How does a small protein hold on to a surface that offers an exposed strand edge, a greasy helix face and a rim of charges? Backbone groups need hydrogen-bond partners, nonpolar side chains need cover, and charges need suitable neighbors, all in a single pose. The target posing this problem is a bacterial fluoroacetyl-CoA-specific thioesterase-like domain-containing protein. Every structure and every effect on binding here comes from a model's assessment of the interface, not from experiment.

Target sequence: MTWLVKKEHLASAFGSGLVDVLATPVLVGFCEECARLMVEPRLKEGQKTVGISINLKHLAATPSGMHVTVKAELVKVDKRRLSFRIVVWDEKERVCEAEHERFIIDADRFEQRIKEKAKKARQASSLGFQSSR

Starting binder: GRRMDVEEAYRYYSERLEKTKNPVLRRWLRAVLEFLERMYESGIVEAVEIEFDPDPSPNGPFILTLVIILKQ

Folding the sequences together gives this model.
Amino acid sequence: MTWLVKKEHLASAFGSGLVDVLATPVLVGFCEECARLMVEPRLKEGQKTVGISINLKHLAATPSGMHVTVKAELVKVDKRRLSFRIVVWDEKERVCEAEHERFIIDADRFEQRIKEKAKKARQASSLGFQSSR
Amino acid sequence: GRRMDVEEAYRYYSERLEKTKNPVLRRWLRAVLEFLERMYESGIVEAVEIEFDPDPSPNGPFILTLVIILKQ
């Protein structure tokens, strides 16, 4: 037997004793994806967005087998900072309200900055070798 | 839009990406495929509908609606 635990099993374990329900972290992901998709056509070539904040209220539980409707609206543009209002309904009621912010980035420069950040911790010992001379 | 299971949606949007030369539409289609991969990896999504506001005005709201159908 492997100790492999699938992502959906963890969500079920946390969300239900008797009934599987949509977990809050998954709902956060749905909200973020909706905002990301919504602005993609209005970005310049080579740009993407990254999430920088989300303030979410999970107002009601949604059982498995139902659907949720996620609606994202862009409400403010401040240079490269984008602000969204997000609401979610299931088939019965409003289940989520969220405020979300994303930042427009140049994908290549962002990736380079992240690679440089990851590299600096490893290179600290090599700089010591160089400076001793 | 049309409700499609995740795998059907992935095939549909992949085919559209292969056939279009419009660079804006190509970027959006790639973003949609990434979304569908995440929905598949979640293990809890059966189907999706994607509804884009076709006529955003300069002063009106810019809106996207996703309908996400959870597995039973």

The 72-residue binder lays its second helix across the target's helical surface and pairs its second strand with the target's strand edge. Mutations always refer to the binder. Each variant is built on the current lead, at first the starting design, and its mutations carry forward only if it improves on that lead.

## Variant 1: loop and strand

Problem: What follows from V45W in a loop, with L66E and L70P in the second strand?

Solution: Computed binding falls sharply, and the model cannot place the binder reliably. In the lead, binder Val45 touches target Phe30, while binder Leu66 covers target Cys34 and Leu37. Binder Leu70 pairs its backbone with target Met66. Tryptophan adds bulk, glutamate brings charge to a nonpolar patch, and proline lacks the backbone NH used in strand pairing. Any could be responsible.

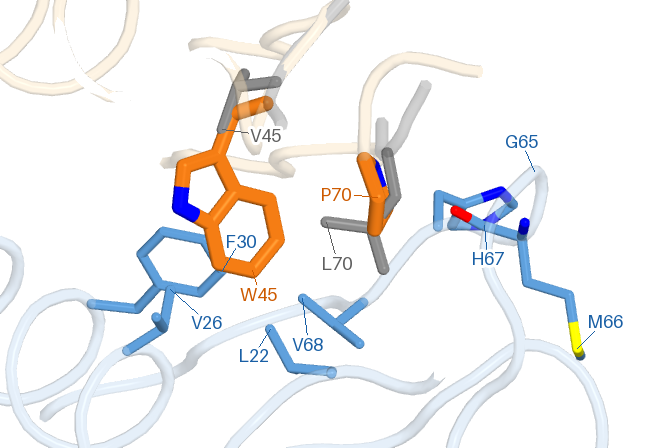
L70P and V45W, laid onto the earlier design's pose near target Leu22, Phe30 and Met66, with old side chains gray, new ones orange and target residues blue. Throughout, dashed lines are the polar contacts of just the one model drawn; the text counts only contacts that most of the models share.

## Variant 2: an added hydroxyl

Problem: What does F35Y do in the second helix?

Solution: The binder is far less likely to bind, by the model. Like phenylalanine, binder Tyr35 rests on target Glu33 and Leu37, though binder Phe52 loses touch with target Pro41. The hydroxyl may be costly to bury without a partner, but the contacts do not explain so large a drop.

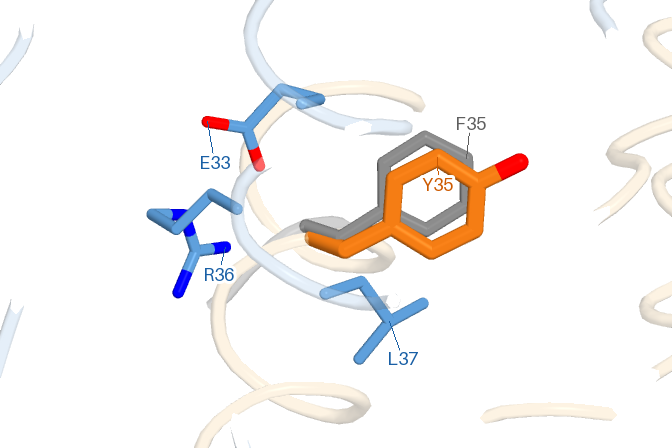
F35Y beside target Glu33, Arg36 and Leu37.

## Variant 3: a charge and two nonpolar swaps

Problem: How does G43E in a loop fare with I63V and L70M in the strand?

Solution: Predicted binding is essentially unchanged, so the lead stays. Binder position 43 has no stable contact either way, and binder Val63 still meets target Lys71 and Glu73. Binder Met70 keeps target Leu22 and the backbone bond to Met66, trading packing on Phe30 and Met66 for Thr62. Binder Leu64 slips off target Cys34. A flexible nonpolar chain seems acceptable at binder position 70, at least in this combination.

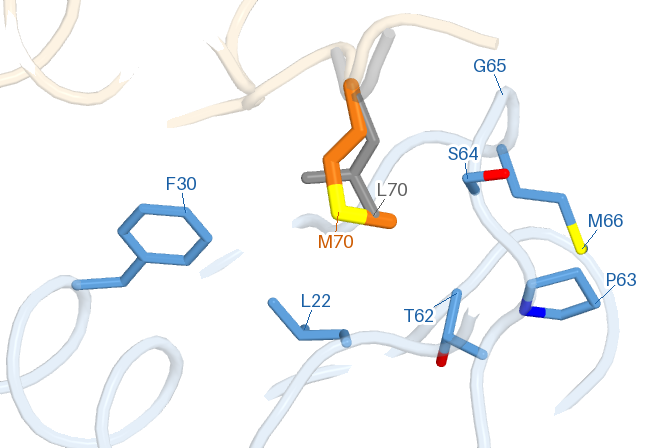
L70M among target Leu22, Phe30, Thr62 and Met66.

## Variant 4: serine and valines

Problem: What comes of A31S in the helix, with I63V and L66V in the strand?

Solution: Computed binding goes down. Binder Ala31 has a backbone hydrogen bond to target Arg36, whereas serine bonds to both Arg36 and Glu40. Binder Val63 keeps its contacts, but the shortened Val66 no longer reaches target Leu37. Binder Trp28 and Val32 now pack there, and binder Leu70 leaves target Leu22. Looser strand packing may outweigh the added hydrogen bonding, though no mutation is tested alone.

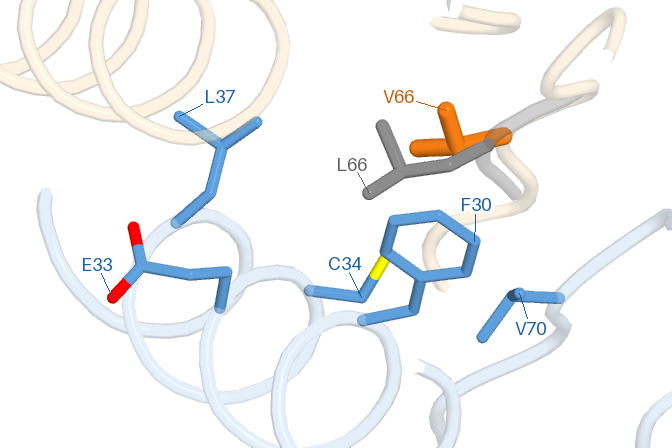
L66V near target Cys34, Leu37 and Val70.

## Variant 5: a charge reversal

Problem: How does the second helix respond to R27E?

Solution: This mutation is predicted to be very harmful, leaving no dependable pose. Binder Arg27 forms a salt bridge with target Glu45 and donates a hydrogen bond to the backbone of target Leu43. Glutamate can do neither, and probably meets repulsion from target Glu40 and Glu45.

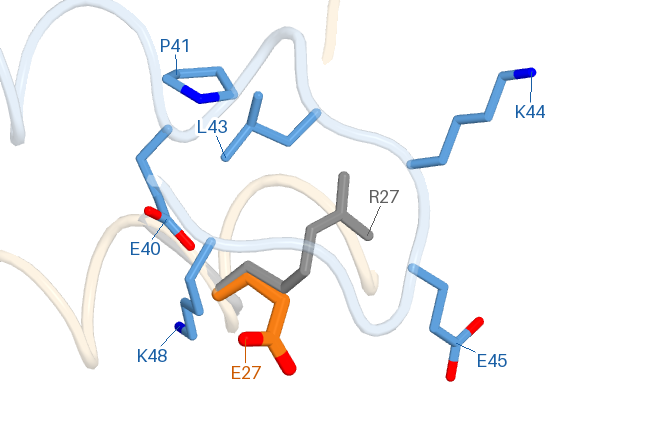
R27E near target Glu40, Leu43 and Glu45.

## Variant 6: a ring on the strand

Problem: What happens with L70F at the end of the second strand?

Solution: Predicted binding is greatly reduced. Binder Phe70 keeps target Leu22, Phe30 and the backbone bond to Met66, but its packing shifts from Met66 to Val68. Meanwhile binder Ile44 loses target Val26, and binder Gln72 loses target Gly65. The rigid ring may displace its neighbors where leucine or methionine can adapt.

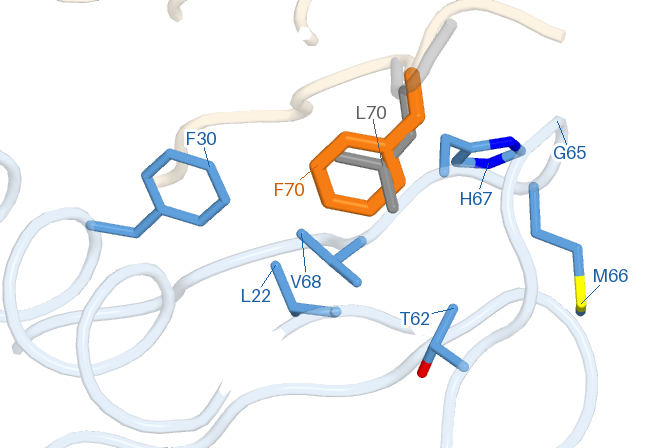
L70F among target Leu22, Phe30, Met66 and Val68.

## Variant 7: helix and strand

Problem: Where do R27Y and E34P in the helix, plus V67I in the strand, take the design?

Solution: By the model, binding becomes much less likely, and the pose is uncertain. Binder Arg27 and Glu34 normally form salt bridges with target Glu45 and Arg36, respectively, and both charges disappear. Proline may also distort the helix. The change at binder Val67, which lies on target His67, looks milder but cannot be judged separately.

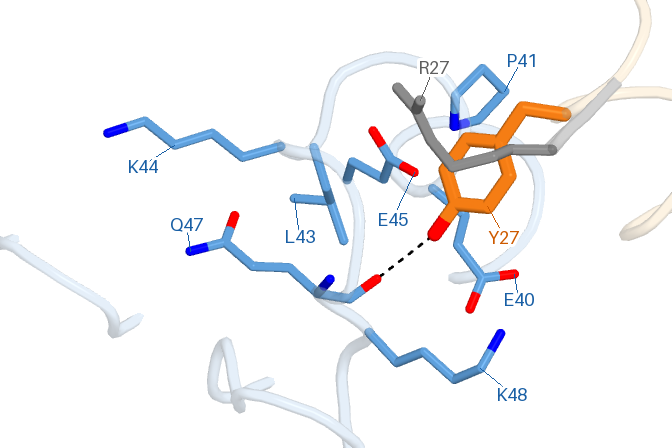
R27Y near target Glu40, Leu43 and Glu45.

## Variant 8: a smaller loop residue

Problem: What is the effect of F52V in a binder loop?

Solution: It is predicted to be harmless, though no gain, and is not kept. Binder Phe52 lies against target Met38 and Pro41, while valine makes no lasting contact. That packing appears to be dispensable.

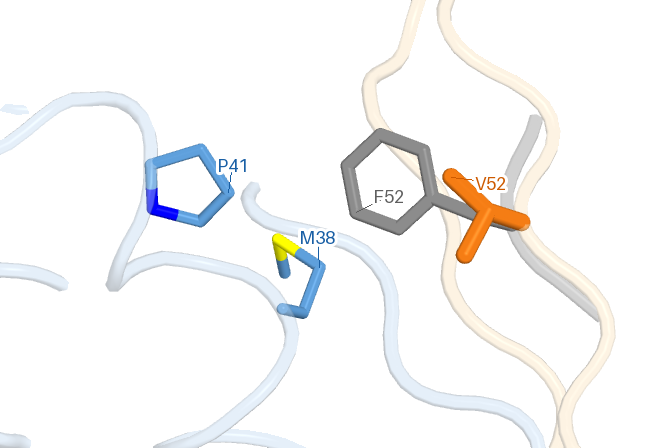
F52V beside target Met38 and Pro41.

## Variant 9: along the helix

Problem: What do E34Y, F35N and R38E do together in the second helix?

Solution: Computed binding drops steeply, with no trustworthy pose. In the lead, binder Glu34 pairs with target Arg36, binder Arg38 pairs with target Glu33, and binder Phe35 covers target Glu33 and Leu37. The variant removes one charge, reverses another and makes the ring position polar. The helix probably stops complementing this surface, though the blame cannot be divided.

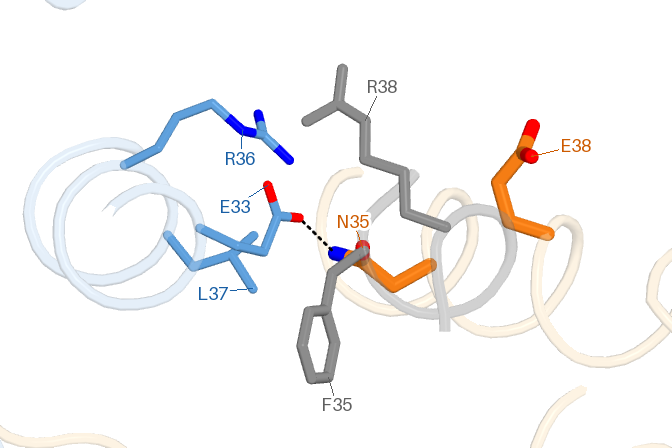
F35N and R38E facing target Glu33, Arg36 and Leu37.

## Variant 10: tyrosine on the helix

Problem: What does R27Y do by itself?

Solution: Alone, it makes the binder far less likely to bind, by the model. Binder Tyr27 packs on target Glu40 and Pro41 and hydrogen-bonds to the backbones of Glu40 and Gln47, but arginine's links to target Glu45 and Leu43 vanish. Binder Val24, Trp28 and Ala31 also lose interactions, and binder Glu34 comes close to the like-charged target Glu40. Arginine seems to seat the whole helix in a way that tyrosine's new contacts cannot.

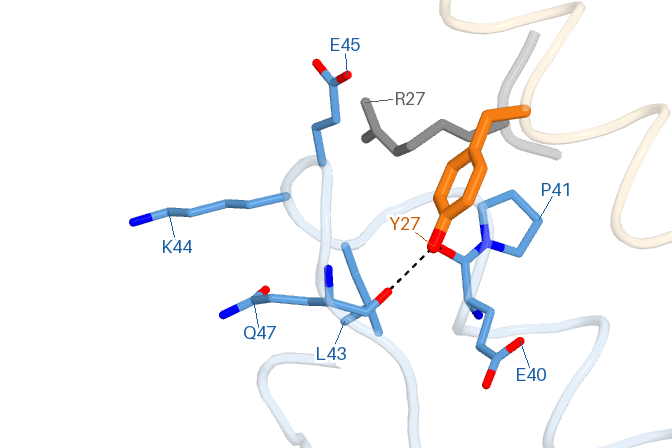
R27Y among target Glu40, Pro41, Glu45 and Gln47.

## Variant 11: two polar residues and a ring

Problem: How does R38S in the helix combine with I68N and L70F in the strand?

Solution: Predicted binding is severely reduced, and no reliable pose emerges. Serine cannot reproduce binder Arg38's salt bridge with target Glu33, and asparagine replaces binder Ile68's nonpolar contact with target Phe30. Since L70F alone already brings a large predicted loss, we learn little about the other two.

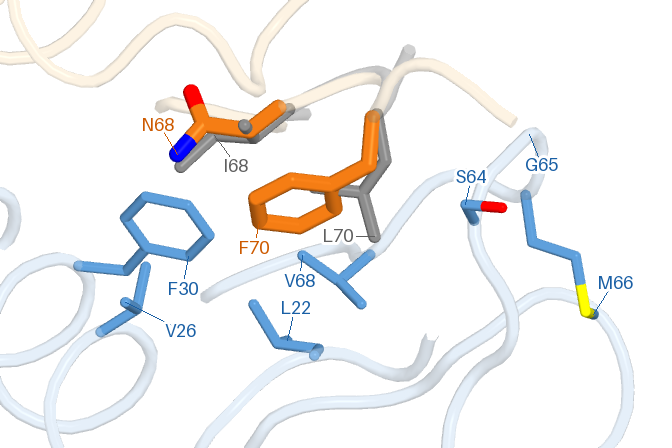
L70F and I68N, laid onto the earlier design's pose near target Leu22, Phe30 and Val68.

## Variant 12: one carbon fewer

Problem: What does L64V change in the second strand?

Solution: Computed binding goes down a long way. Binder Val64 keeps the backbone pairing with target Ala72 and still touches Cys34 and Met38, but falls short of Leu37. Binder Leu70 also stops packing on target Met66. Valine suits strands in general, yet this position appears to need leucine's reach toward the target helix.

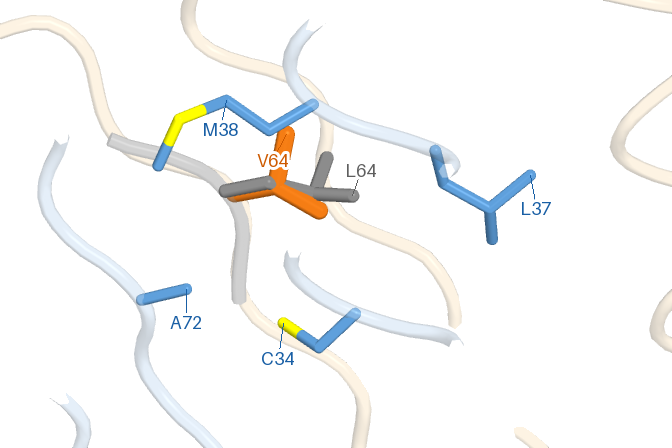
L64V beside target Cys34, Leu37, Met38 and Ala72.

## Variant 13: a larger loop residue

Problem: What is the effect of F52W in a binder loop?

Solution: The mutation is predicted to be helpful, and this variant becomes the current lead. Where phenylalanine packs on target Met38 and Pro41, binder Trp52 only grazes those residues and Arg42. These contacts do not account for the gain, especially as valine is tolerated here without any stable contact.

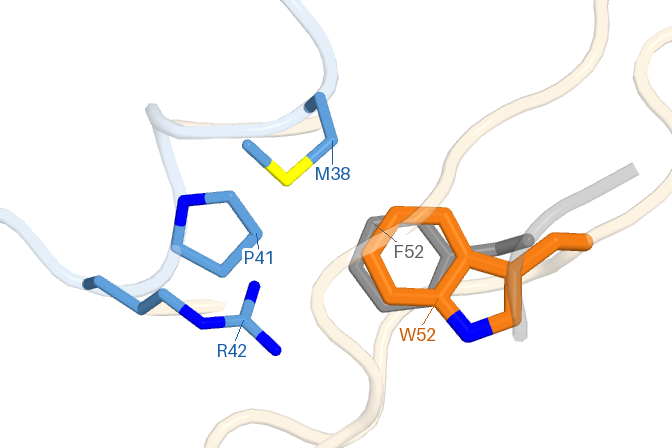
F52W near target Met38, Pro41 and Arg42.

## Variant 14: helix, loop and strand

Problem: How do A31Y in the helix, P54E in a loop and V67A in the strand fare?

Solution: The combination is predicted to be very harmful, and the binder has no settled placement. Binder Ala31 sits close against target Arg36 and Glu40, where tyrosine may not fit. Binder Pro54 has no regular target contact but could shape its loop, and trimming binder Val67 leaves less to cover target His67. Crowding is a plausible cause, but it is not isolated.

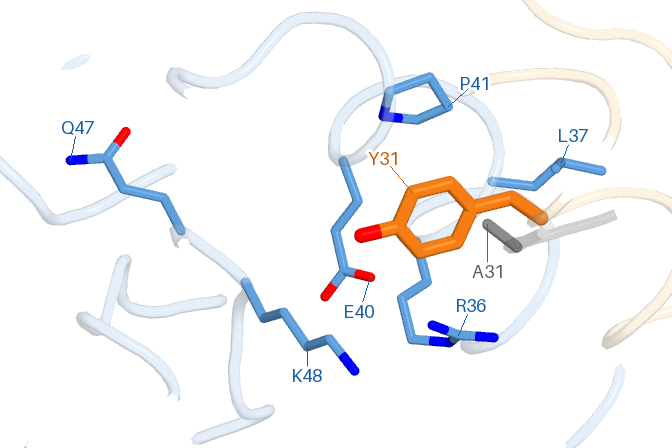
A31Y near target Arg36, Leu37 and Glu40.

## Variant 15: moving the rings

Problem: What results from R27F and F35A in the helix, with I63Y in the strand?

Solution: Computed binding plunges, and the model offers no convincing pose. In the current lead, binder Arg27 forms salt bridges with target Glu40 and Glu45, which phenylalanine cannot do. Alanine removes binder Phe35's cover over target Leu37, and tyrosine adds bulk where binder Ile63 meets target Lys71 and Glu73. The result fits the other losses at binder position 27, without proving that cause.

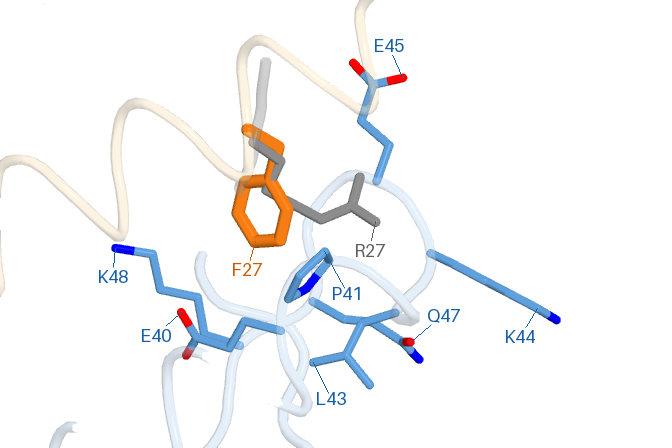
R27F near target Glu40, Leu43 and Glu45.

## Variant 16: serine, leucine and valine

Problem: What do the loop mutations D55S and F62L do with I69V in the strand?

Solution: Predicted binding is improved, and all three join F52W in the lead. Binder Leu62 keeps target Arg42 and the backbone pairing with Leu74, while its packing moves from Leu74 to Met38. Binder position 55 still has no stable contact, and binder Val69 stays on target His67. Binder Leu70 gains a backbone hydrogen bond to target Gly65. The strand may sit more snugly, but the credit belongs to the set.

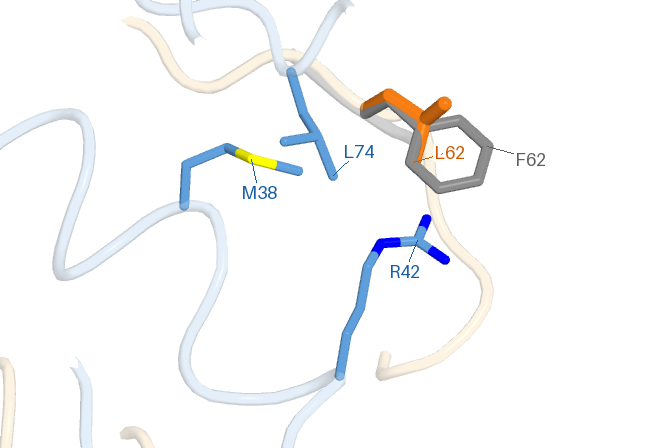
F62L beside target Met38, Arg42 and Leu74.

## What this target asks of a binder

The best design carries F52W, D55S, F62L and I69V. By the model, it is far more likely to bind than the starting design, and its interface is confidently predicted.

Final binder: GRRMDVEEAYRYYSERLEKTKNPVLRRWLRAVLEFLERMYESGIVEAVEIEWDPSPSPNGPLILTLVIVLKQ

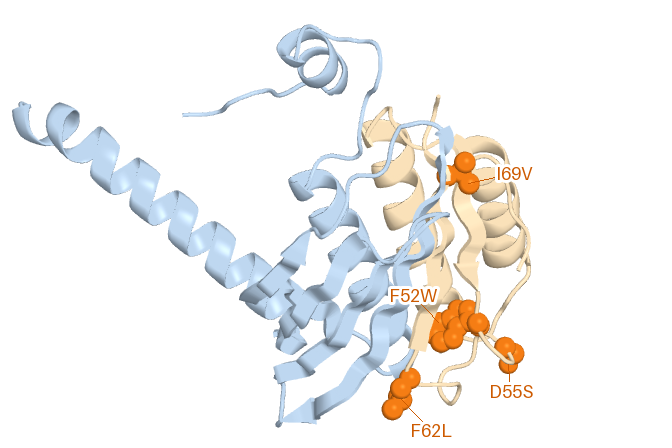
The whole final complex, with the target pale blue, the binder pale orange and side chains that differ from the start as orange spheres.

The predictions favor a binder strand that pairs along the target's edge from Gly65 to Leu74 and turns aliphatic side chains toward the target helix. Binder Leu64 and Leu66 reach target Cys34 and Leu37, while binder Ile68 and Leu70 cover target Phe30. The single mutations argue against valine at binder position 64 and phenylalanine at 70.

On the binder helix, the clearest preference is for Arg27, facing target Glu40, Glu45 and the Leu43 backbone, and for Phe35 rather than tyrosine over target Leu37. A small Ala31 and the binder's Glu34 and Arg38, paired with target Arg36 and Glu33, also look worth keeping, though they are changed only in combinations.

The binder loops leave more room, with tryptophan favored at 52 and leucine at 62 as part of a set. What the predictions discourage is losing the helix's complementary charges and, on less direct evidence, placing proline in the paired strand or polar groups on its buried face.